Substitutions in an antibody Fv against a BIG2 domain-containing protein

The target is a BIG2 domain-containing protein from unclassified Caudoviricetes.

Target sequence (residues cited without a prefix): MRVATNPEPRLLTSFRVDNTDISGNVGGNATVKASYFTPADAADKSLTATVDDNTVATVTDNKDNTYTVNFLKAGTTKVHWVANDGGGAKVDANVTVTAAQ

Starting Fv (heavy chain H: and light chain L:, each numbered sequentially): VH: DVQLQESGPSLVKPSQTLSLTCSVTGDSIDTQLWSWIRKFPGNRLEYMGYVSTTGNTYYNPSLKSRISITRDTSKNQYYLDLNSVTTEDTATYYCANNGLDYWGQGTLVTVSA VL: DIVLTQSPATLSVTPGNSVSLSCRASQSVEGFLHWYQQKSHESPRLLIKFAEFLESGIPSRFSGSGSGTDFTLSINSVETEDFGMYFCQQAYKSAYTFGGGTKLEIK

This is the structural model for those sequences.
Amino acid sequence: MRVATNPEPRLLTSFRVDNTDISGNVGGNATVKASYFTPADAADKSLTATVDDNTVATVTDNKDNTYTVNFLKAGTTKVHWVANDGGGAKVDANVTVTAAQ
Amino acid sequence: DVQLQESGPSLVKPSQTLSLTCSVTGDSIDTQLWSWIRKFPGNRLEYMGYVSTTGNTYYNPSLKSRISITRDTSKNQYYLDLNSVTTEDTATYYCANNGLDYWGQGTLVTVSA
Amino acid sequence: DIVLTQSPATLSVTPGNSVSLSCRASQSVEGFLHWYQQKSHESPRLLIKFAEFLESGIPSRFSGSGSGTDFTLSINSVETEDFGMYFCQQAYKSAYTFGGGTKLEIK
């Protein structure tokens, strides 16, 4: 069944994060910045960040379009940023955590 | 990877509705916005609009009284309907994903009597 | 609408030489300017997003620069597979617009 609804506010169609291959040692962290929220007249530019395996890494929203990824255990996982407006804009990043020497 | 393919008639008569289908493989159409773009003779590109993951639409104001973009998640397809066409609507029509980084092959639609 | 003016309309070049293609916007689009290549009988191919970020799989001989109203796509040492049309596109305002294109052809 084809479905269309009302014309809506301008949706966020894309954005960037400045590091999609995040790596570091257990006990460390990395900060990633989200920017280029597209189009500039999008009504809701807010994002939700999640991590697939929170035993390997966690993500903290710093509330200034930056995110701190904390490295907890050697392994790999992914971070996902998703637009909250329901338009489906998203970015994924790989996380590689290495045991300290 | 996402793959997109346009389908529909190559010839439409003036005043009729131009109807095209975009078939998407490699991803669910519920995961992002999906767009229609057309290229006129003479290499002019026009962004036509999108449909969202929840079925909401944006239409280029130049087309908004004539255009409808819809989707069918059970078929993983989305659609373009452009009504009341004239010869000025002759173009190659493309479907594309949100970031415009995956495009269909394009389908030429000629509007003539 | 934001008008994007591309120049030159046609650019003839001998392979191995470098070229620059211009895109000028009628108002500031900040860094929200993308570049596409389209060869005969193919769909557009995204080269560069946000003026300067090269897309995965695009050769490093392509680069982009600019902000505001003036943007440049540069191809260092043009190869034969680079001939075709090049379009800029603004993503600053919801009614995205494209430039009229530059045809890159063999001299």

All structures and binding effects are computed from a model of the interface, not measured.

The first design combines H:N98→Y, L:F50→T and L:Y96→K. In the starting Fv, the initial parent sequence, H:N98 and L:Y96 hydrogen-bond to T13, and L:F50 packs against R16 and Y36. This variant is predicted to be a severely compromised binder. No reliable pose emerges, so the cause is unclear, although disturbing both T13 partners and an aromatic contact at once is plausibly costly.

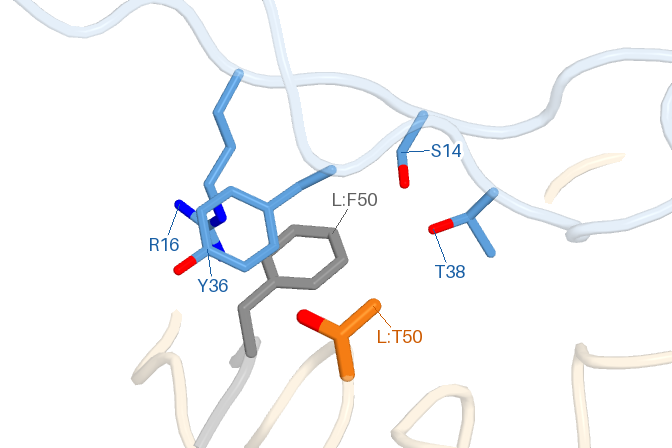
L:F50→T beside S14, R16, Y36 and T38, with the old side chain gray, the new one orange and target residues blue. Dashes in these pictures mark polar contacts in a single prediction; the text follows the consensus of the predictions, so the two can differ.

The next design carries H:T53→S, L:E52→D and L:Y92→I. H:T53 hydrogen-bonds to the G86 backbone, L:E52 grazes Y36, and L:Y92 packs on A40 and shares a backbone hydrogen bond with it. With these substitutions, predicted affinity falls. The G86 and A40 contacts persist and only the marginal Y36 contact disappears, which does little to explain the decline.

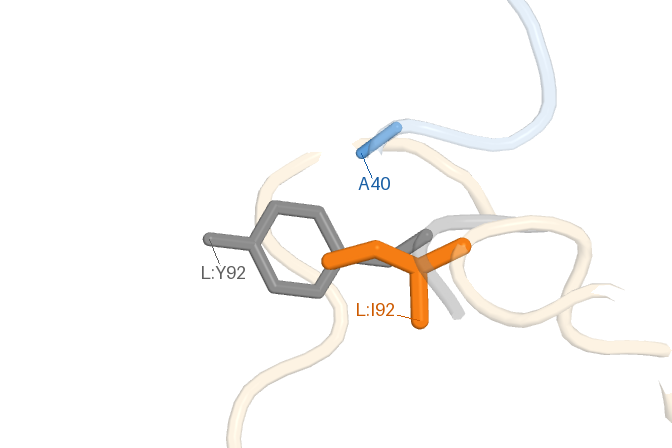
L:Y92→I next to A40.

H:N56→H, L:F50→I and L:Y96→L alter a residue that brushes E8, the ring against R16 and Y36, and a hydrogen-bond partner of T13, respectively. Here the substitutions sharply lower predicted binding. The complex cannot be modelled with confidence. As in the first design, both light-chain rings are removed, suggesting that at least one matters.

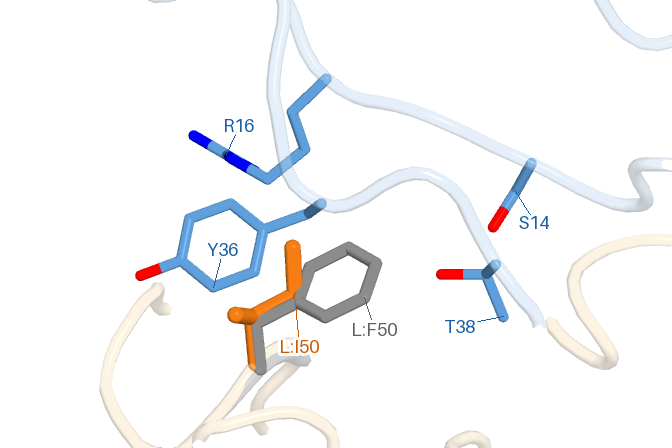
L:F50→I, laid onto the earlier design's pose, with S14, R16, Y36 and T38.

H:L33→P and L:F50→W replace a leucine that touches T13 and G87 and the phenylalanine on R16 and Y36. In silico, the pair should greatly raise affinity, and it becomes the parent sequence. H:P33 retains only G87, whereas L:W50 spans S14, F15, R16 and Y36 and hydrogen-bonds to T38. The indole's broader face and NH donor probably suit this patch, although the proline may also contribute.

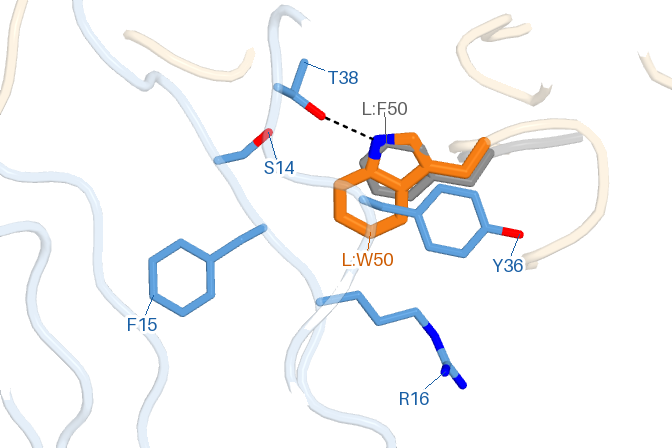
L:F50→W among S14, F15, R16, Y36 and T38.

L:K49→Y changes a framework residue at the edge of S14, and L:F53→I changes a second ring against R16 and Y36. As a variant of the parent sequence, this design is a much weaker predicted binder. L:Y49 makes no stable contact, L:I53 reaches only R16, and heavy-chain packing on E8 and R10 is lost. A branched side chain may cover Y36 less well than a flat ring.

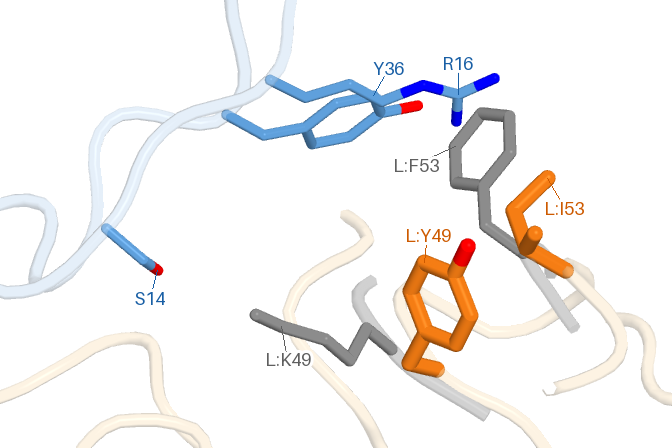
L:F53→I and L:K49→Y near S14, R16 and Y36.

The following design combines H:Y50→F, H:T53→I and H:N98→S. H:Y50 packs against and hydrogen-bonds to R10 and L11, H:T53 bonds to the G86 backbone and touches G87, and H:N98 bonds to the T13 backbone. The variant behaves as an improved binder in the model and is carried forward. H:F50 packs on L11 and T13, and H:S98 preserves the T13 bond. H:I53 lies against G87 and G88 with a backbone hydrogen bond to G87, while H:T54 takes over the G86 bond. A closer fit to this glycine-rich loop may outweigh the polar contacts lost.

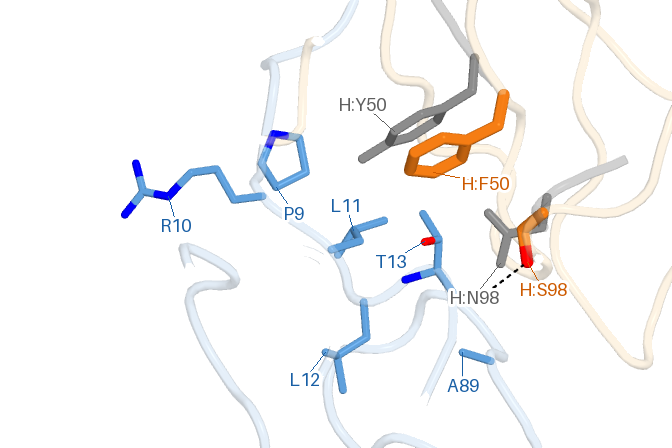
H:Y50→F and H:N98→S with P9, R10, L11, L12, T13 and A89.

L:F53→E and L:Y92→E place acids where rings meet R16 and Y36, and A40, respectively. With this pair, computed affinity drops steeply. L:E53 forms a salt bridge with R16 but leaves Y36, and L:W50 loses its bond to T38. L:E92 keeps the A40 contacts. The charge pair apparently cannot replace aromatic packing, and an acid near D41 may also be unfavorable.

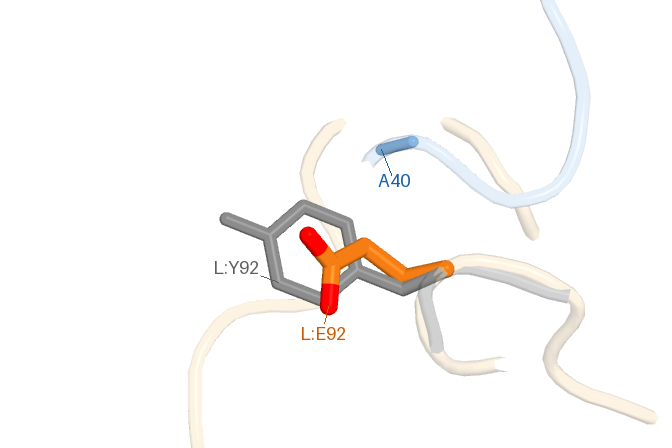
L:Y92→E next to A40.

H:T54→H and L:Y96→V change a residue bonded to the G86 backbone and a tyrosine that bonds to T13 and packs on T13 and P39. Here the substitutions strongly reduce predicted binding. H:H54 retains its contacts, but L:V96 has no stable partner, and several CDR-H2 contacts with T13 and G87 disappear. Valine lacks both the reach and the hydroxyl of tyrosine, making it the likelier cause.

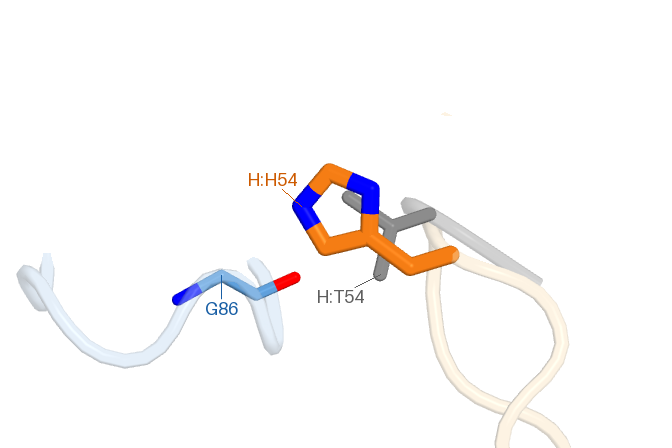
H:T54→H next to G86.

H:F50→S and H:S52→K affect residues that pack on L11 and T13, and on G87, respectively. In silico, this combination should lower affinity. H:S50 loses contact, while H:K52 touches L11 and forms a salt bridge with E8. Hydrogen bonds to the backbones of G86, G87 and T13 are lost, suggesting that the long lysine or the space left by the ring unsettles neighboring residues.

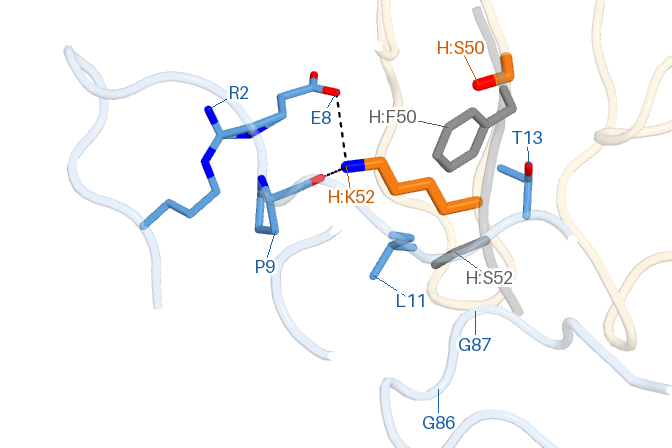
H:S52→K and H:F50→S with R2, E8, P9, L11, T13, G86 and G87.

L:F32→Y, L:W50→A and L:F53→D alter all three rings around Y36. L:F32 also touches T38 and A40, L:W50 covers S14 to R16 and bonds to T38, and L:F53 meets R16. Relative to the parent sequence, this variant is expected to bind far more weakly. Its pose is uncertain, but removing two rings probably strips much of the packing from this patch.

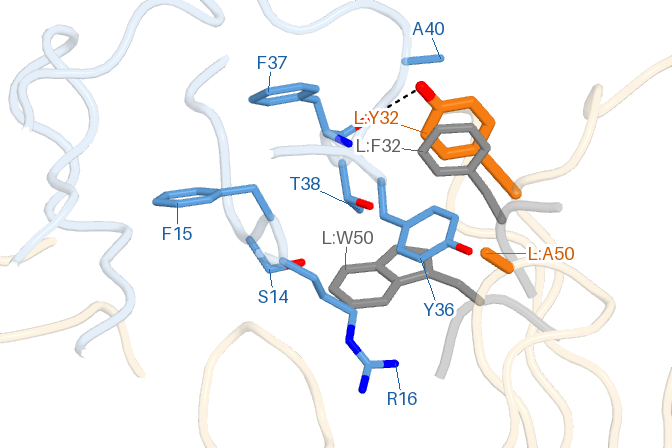
L:F32→Y and L:W50→A with S14, F15, R16, Y36, F37, T38 and A40.

Another design pairs L:F32→Y with L:W50→F at that same patch and adds H:I53→T, reverting the residue on G87 and G88. The variant is modelled as a heavily compromised binder. L:Y32 gains a bond to the F37 backbone but leaves Y36, and L:F50 lacks the S14, F15 and T38 contacts. H:T53 keeps its backbone bond, but packing on the glycine loop thins. The result is consistent with a preference for tryptophan, without isolating it.

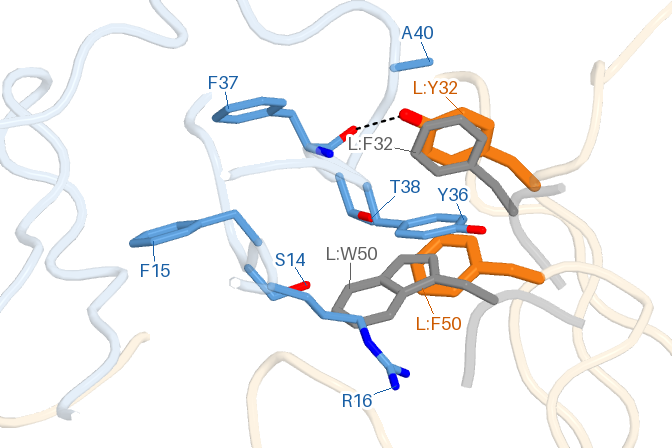
L:F32→Y and L:W50→F with S14, F15, R16, Y36, F37, T38 and A40.

H:F50→D replaces the ring on L11 and T13, and H:N56→R replaces a residue with no stable target contact. With both, predicted affinity rises, and this design becomes the parent sequence. H:D50 forms a salt bridge with R10. H:R56 extends along E8, P9 and L11 and bonds to the P9 backbone, while H:Y58 and H:Y59 gain contacts with N6. The substitutions may be complementary, with arginine covering L11 as aspartate supplies a charge pair that the earlier serine could not.

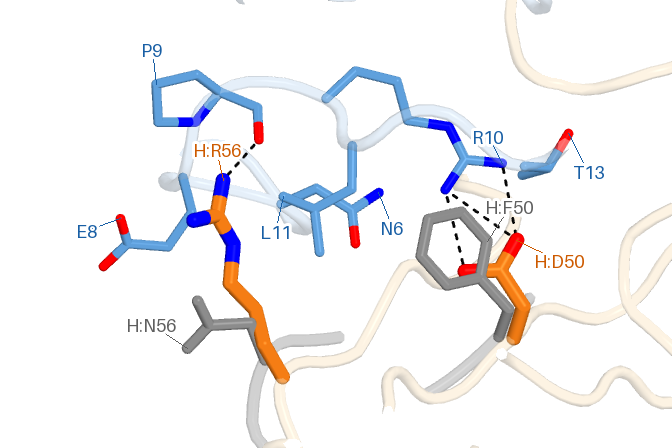
H:N56→R and H:F50→D with N6, E8, P9, R10, L11 and T13.

H:T31→R, L:Y92→P and L:S94→P change residues that touch K90, contact A40 and hydrogen-bond to R10, respectively. Here the substitutions substantially lower computed binding. H:R31 only skims G88 and K90, possibly through charge repulsion. L:P92 keeps the backbone bond to A40 but not the packing. L:P94 rests on R10 and P39 without a hydrogen bond, and the H:D50 salt bridge breaks, suggesting that the serine helps position R10.

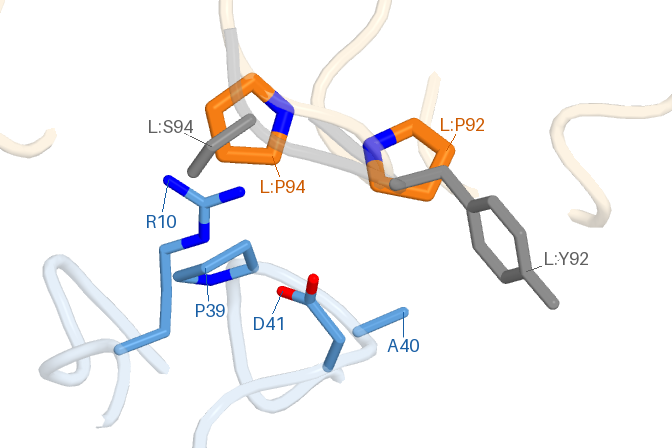
L:S94→P and L:Y92→P with R10, P39, A40 and D41.

H:I53→H and H:R56→N alter the residues lying on G87 and G88 and along E8, P9 and L11. In silico, the pair should reduce affinity. H:H53 adds hydrogen bonds to the G86 and G88 backbones, but H:N56 reaches only L11, and H:S98 loses its T13 bond. The added bonds apparently do not make up for these losses.

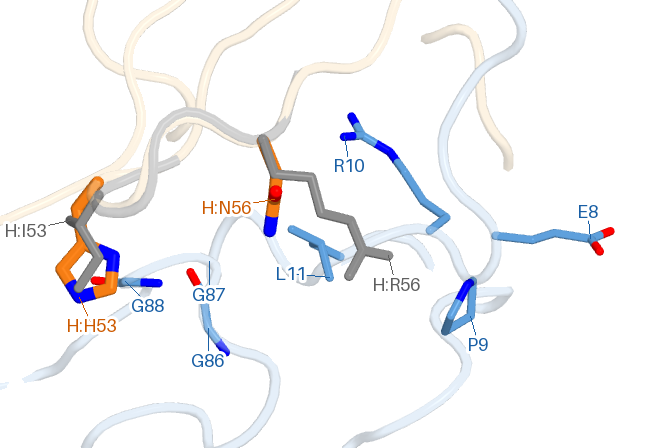
H:I53→H and H:R56→N with E8, P9, R10, L11, G86, G87 and G88.

H:Y58→R, H:G99→T and L:F32→L replace a ring on N6 and R10, a glycine bordering T13 and S14, and the ring on Y36, T38 and A40. As a variant of the parent sequence, this design is a weaker predicted binder. H:R58 loses N6 and sits against the like-charged R10, H:T99 remains peripheral, and L:L32 loses T38. Reduced aromatic coverage and charge repulsion are both plausible causes.

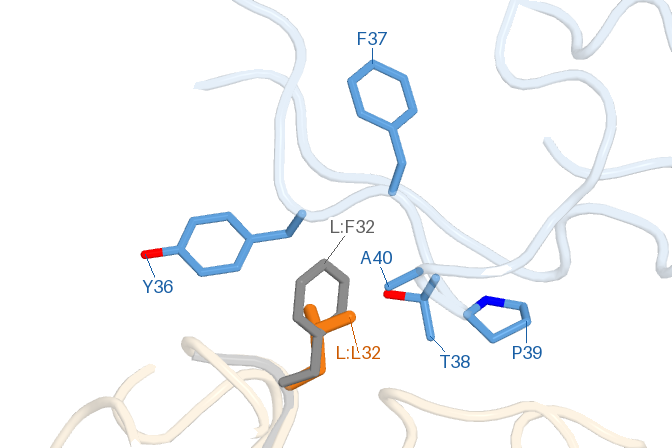
L:F32→L with Y36, F37, T38, P39 and A40.

The best design overall carries H:L33→P, H:Y50→D, H:T53→I, H:N56→R, H:N98→S and L:F50→W. Its interface is modelled with confidence, and it is predicted to bind far better than the starting Fv.

Final sequence: VH: DVQLQESGPSLVKPSQTLSLTCSVTGDSIDTQPWSWIRKFPGNRLEYMGDVSITGRTYYNPSLKSRISITRDTSKNQYYLDLNSVTTEDTATYYCANSGLDYWGQGTLVTVSA VL: DIVLTQSPATLSVTPGNSVSLSCRASQSVEGFLHWYQQKSHESPRLLIKWAEFLESGIPSRFSGSGSGTDFTLSINSVETEDFGMYFCQQAYKSAYTFGGGTKLEIK

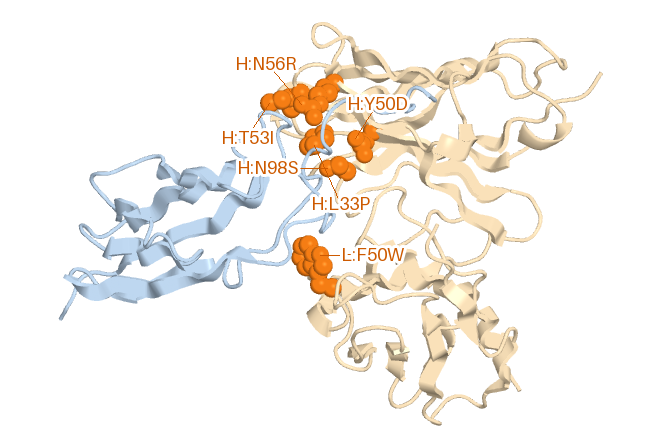
The final complex, with the target pale blue, the binder pale orange and side chains that differ from the start as orange spheres.

Because substitutions are made in groups, preferences at single positions remain inferences. The predictions favor an aromatic cluster around R16, Y36 and T38, formed by L:W50, L:F32 and L:F53, with L:Y92 on A40. At T13 they favor L:Y96 and a small polar residue such as H:S98. The segment from N6 to L11 is best served by an acid at H:50 and a hydroxyl at L:94 to engage R10, a long arginine at H:56, and a ring at H:58. The loop from G86 to A89 suits the compact packing of H:P33, H:S52 and H:I53. The predictions argue against trading light-chain rings for aliphatic or charged residues, adding prolines to CDR-L3, placing arginine beside R10 or K90, and gaining a salt bridge at the expense of the surrounding interface.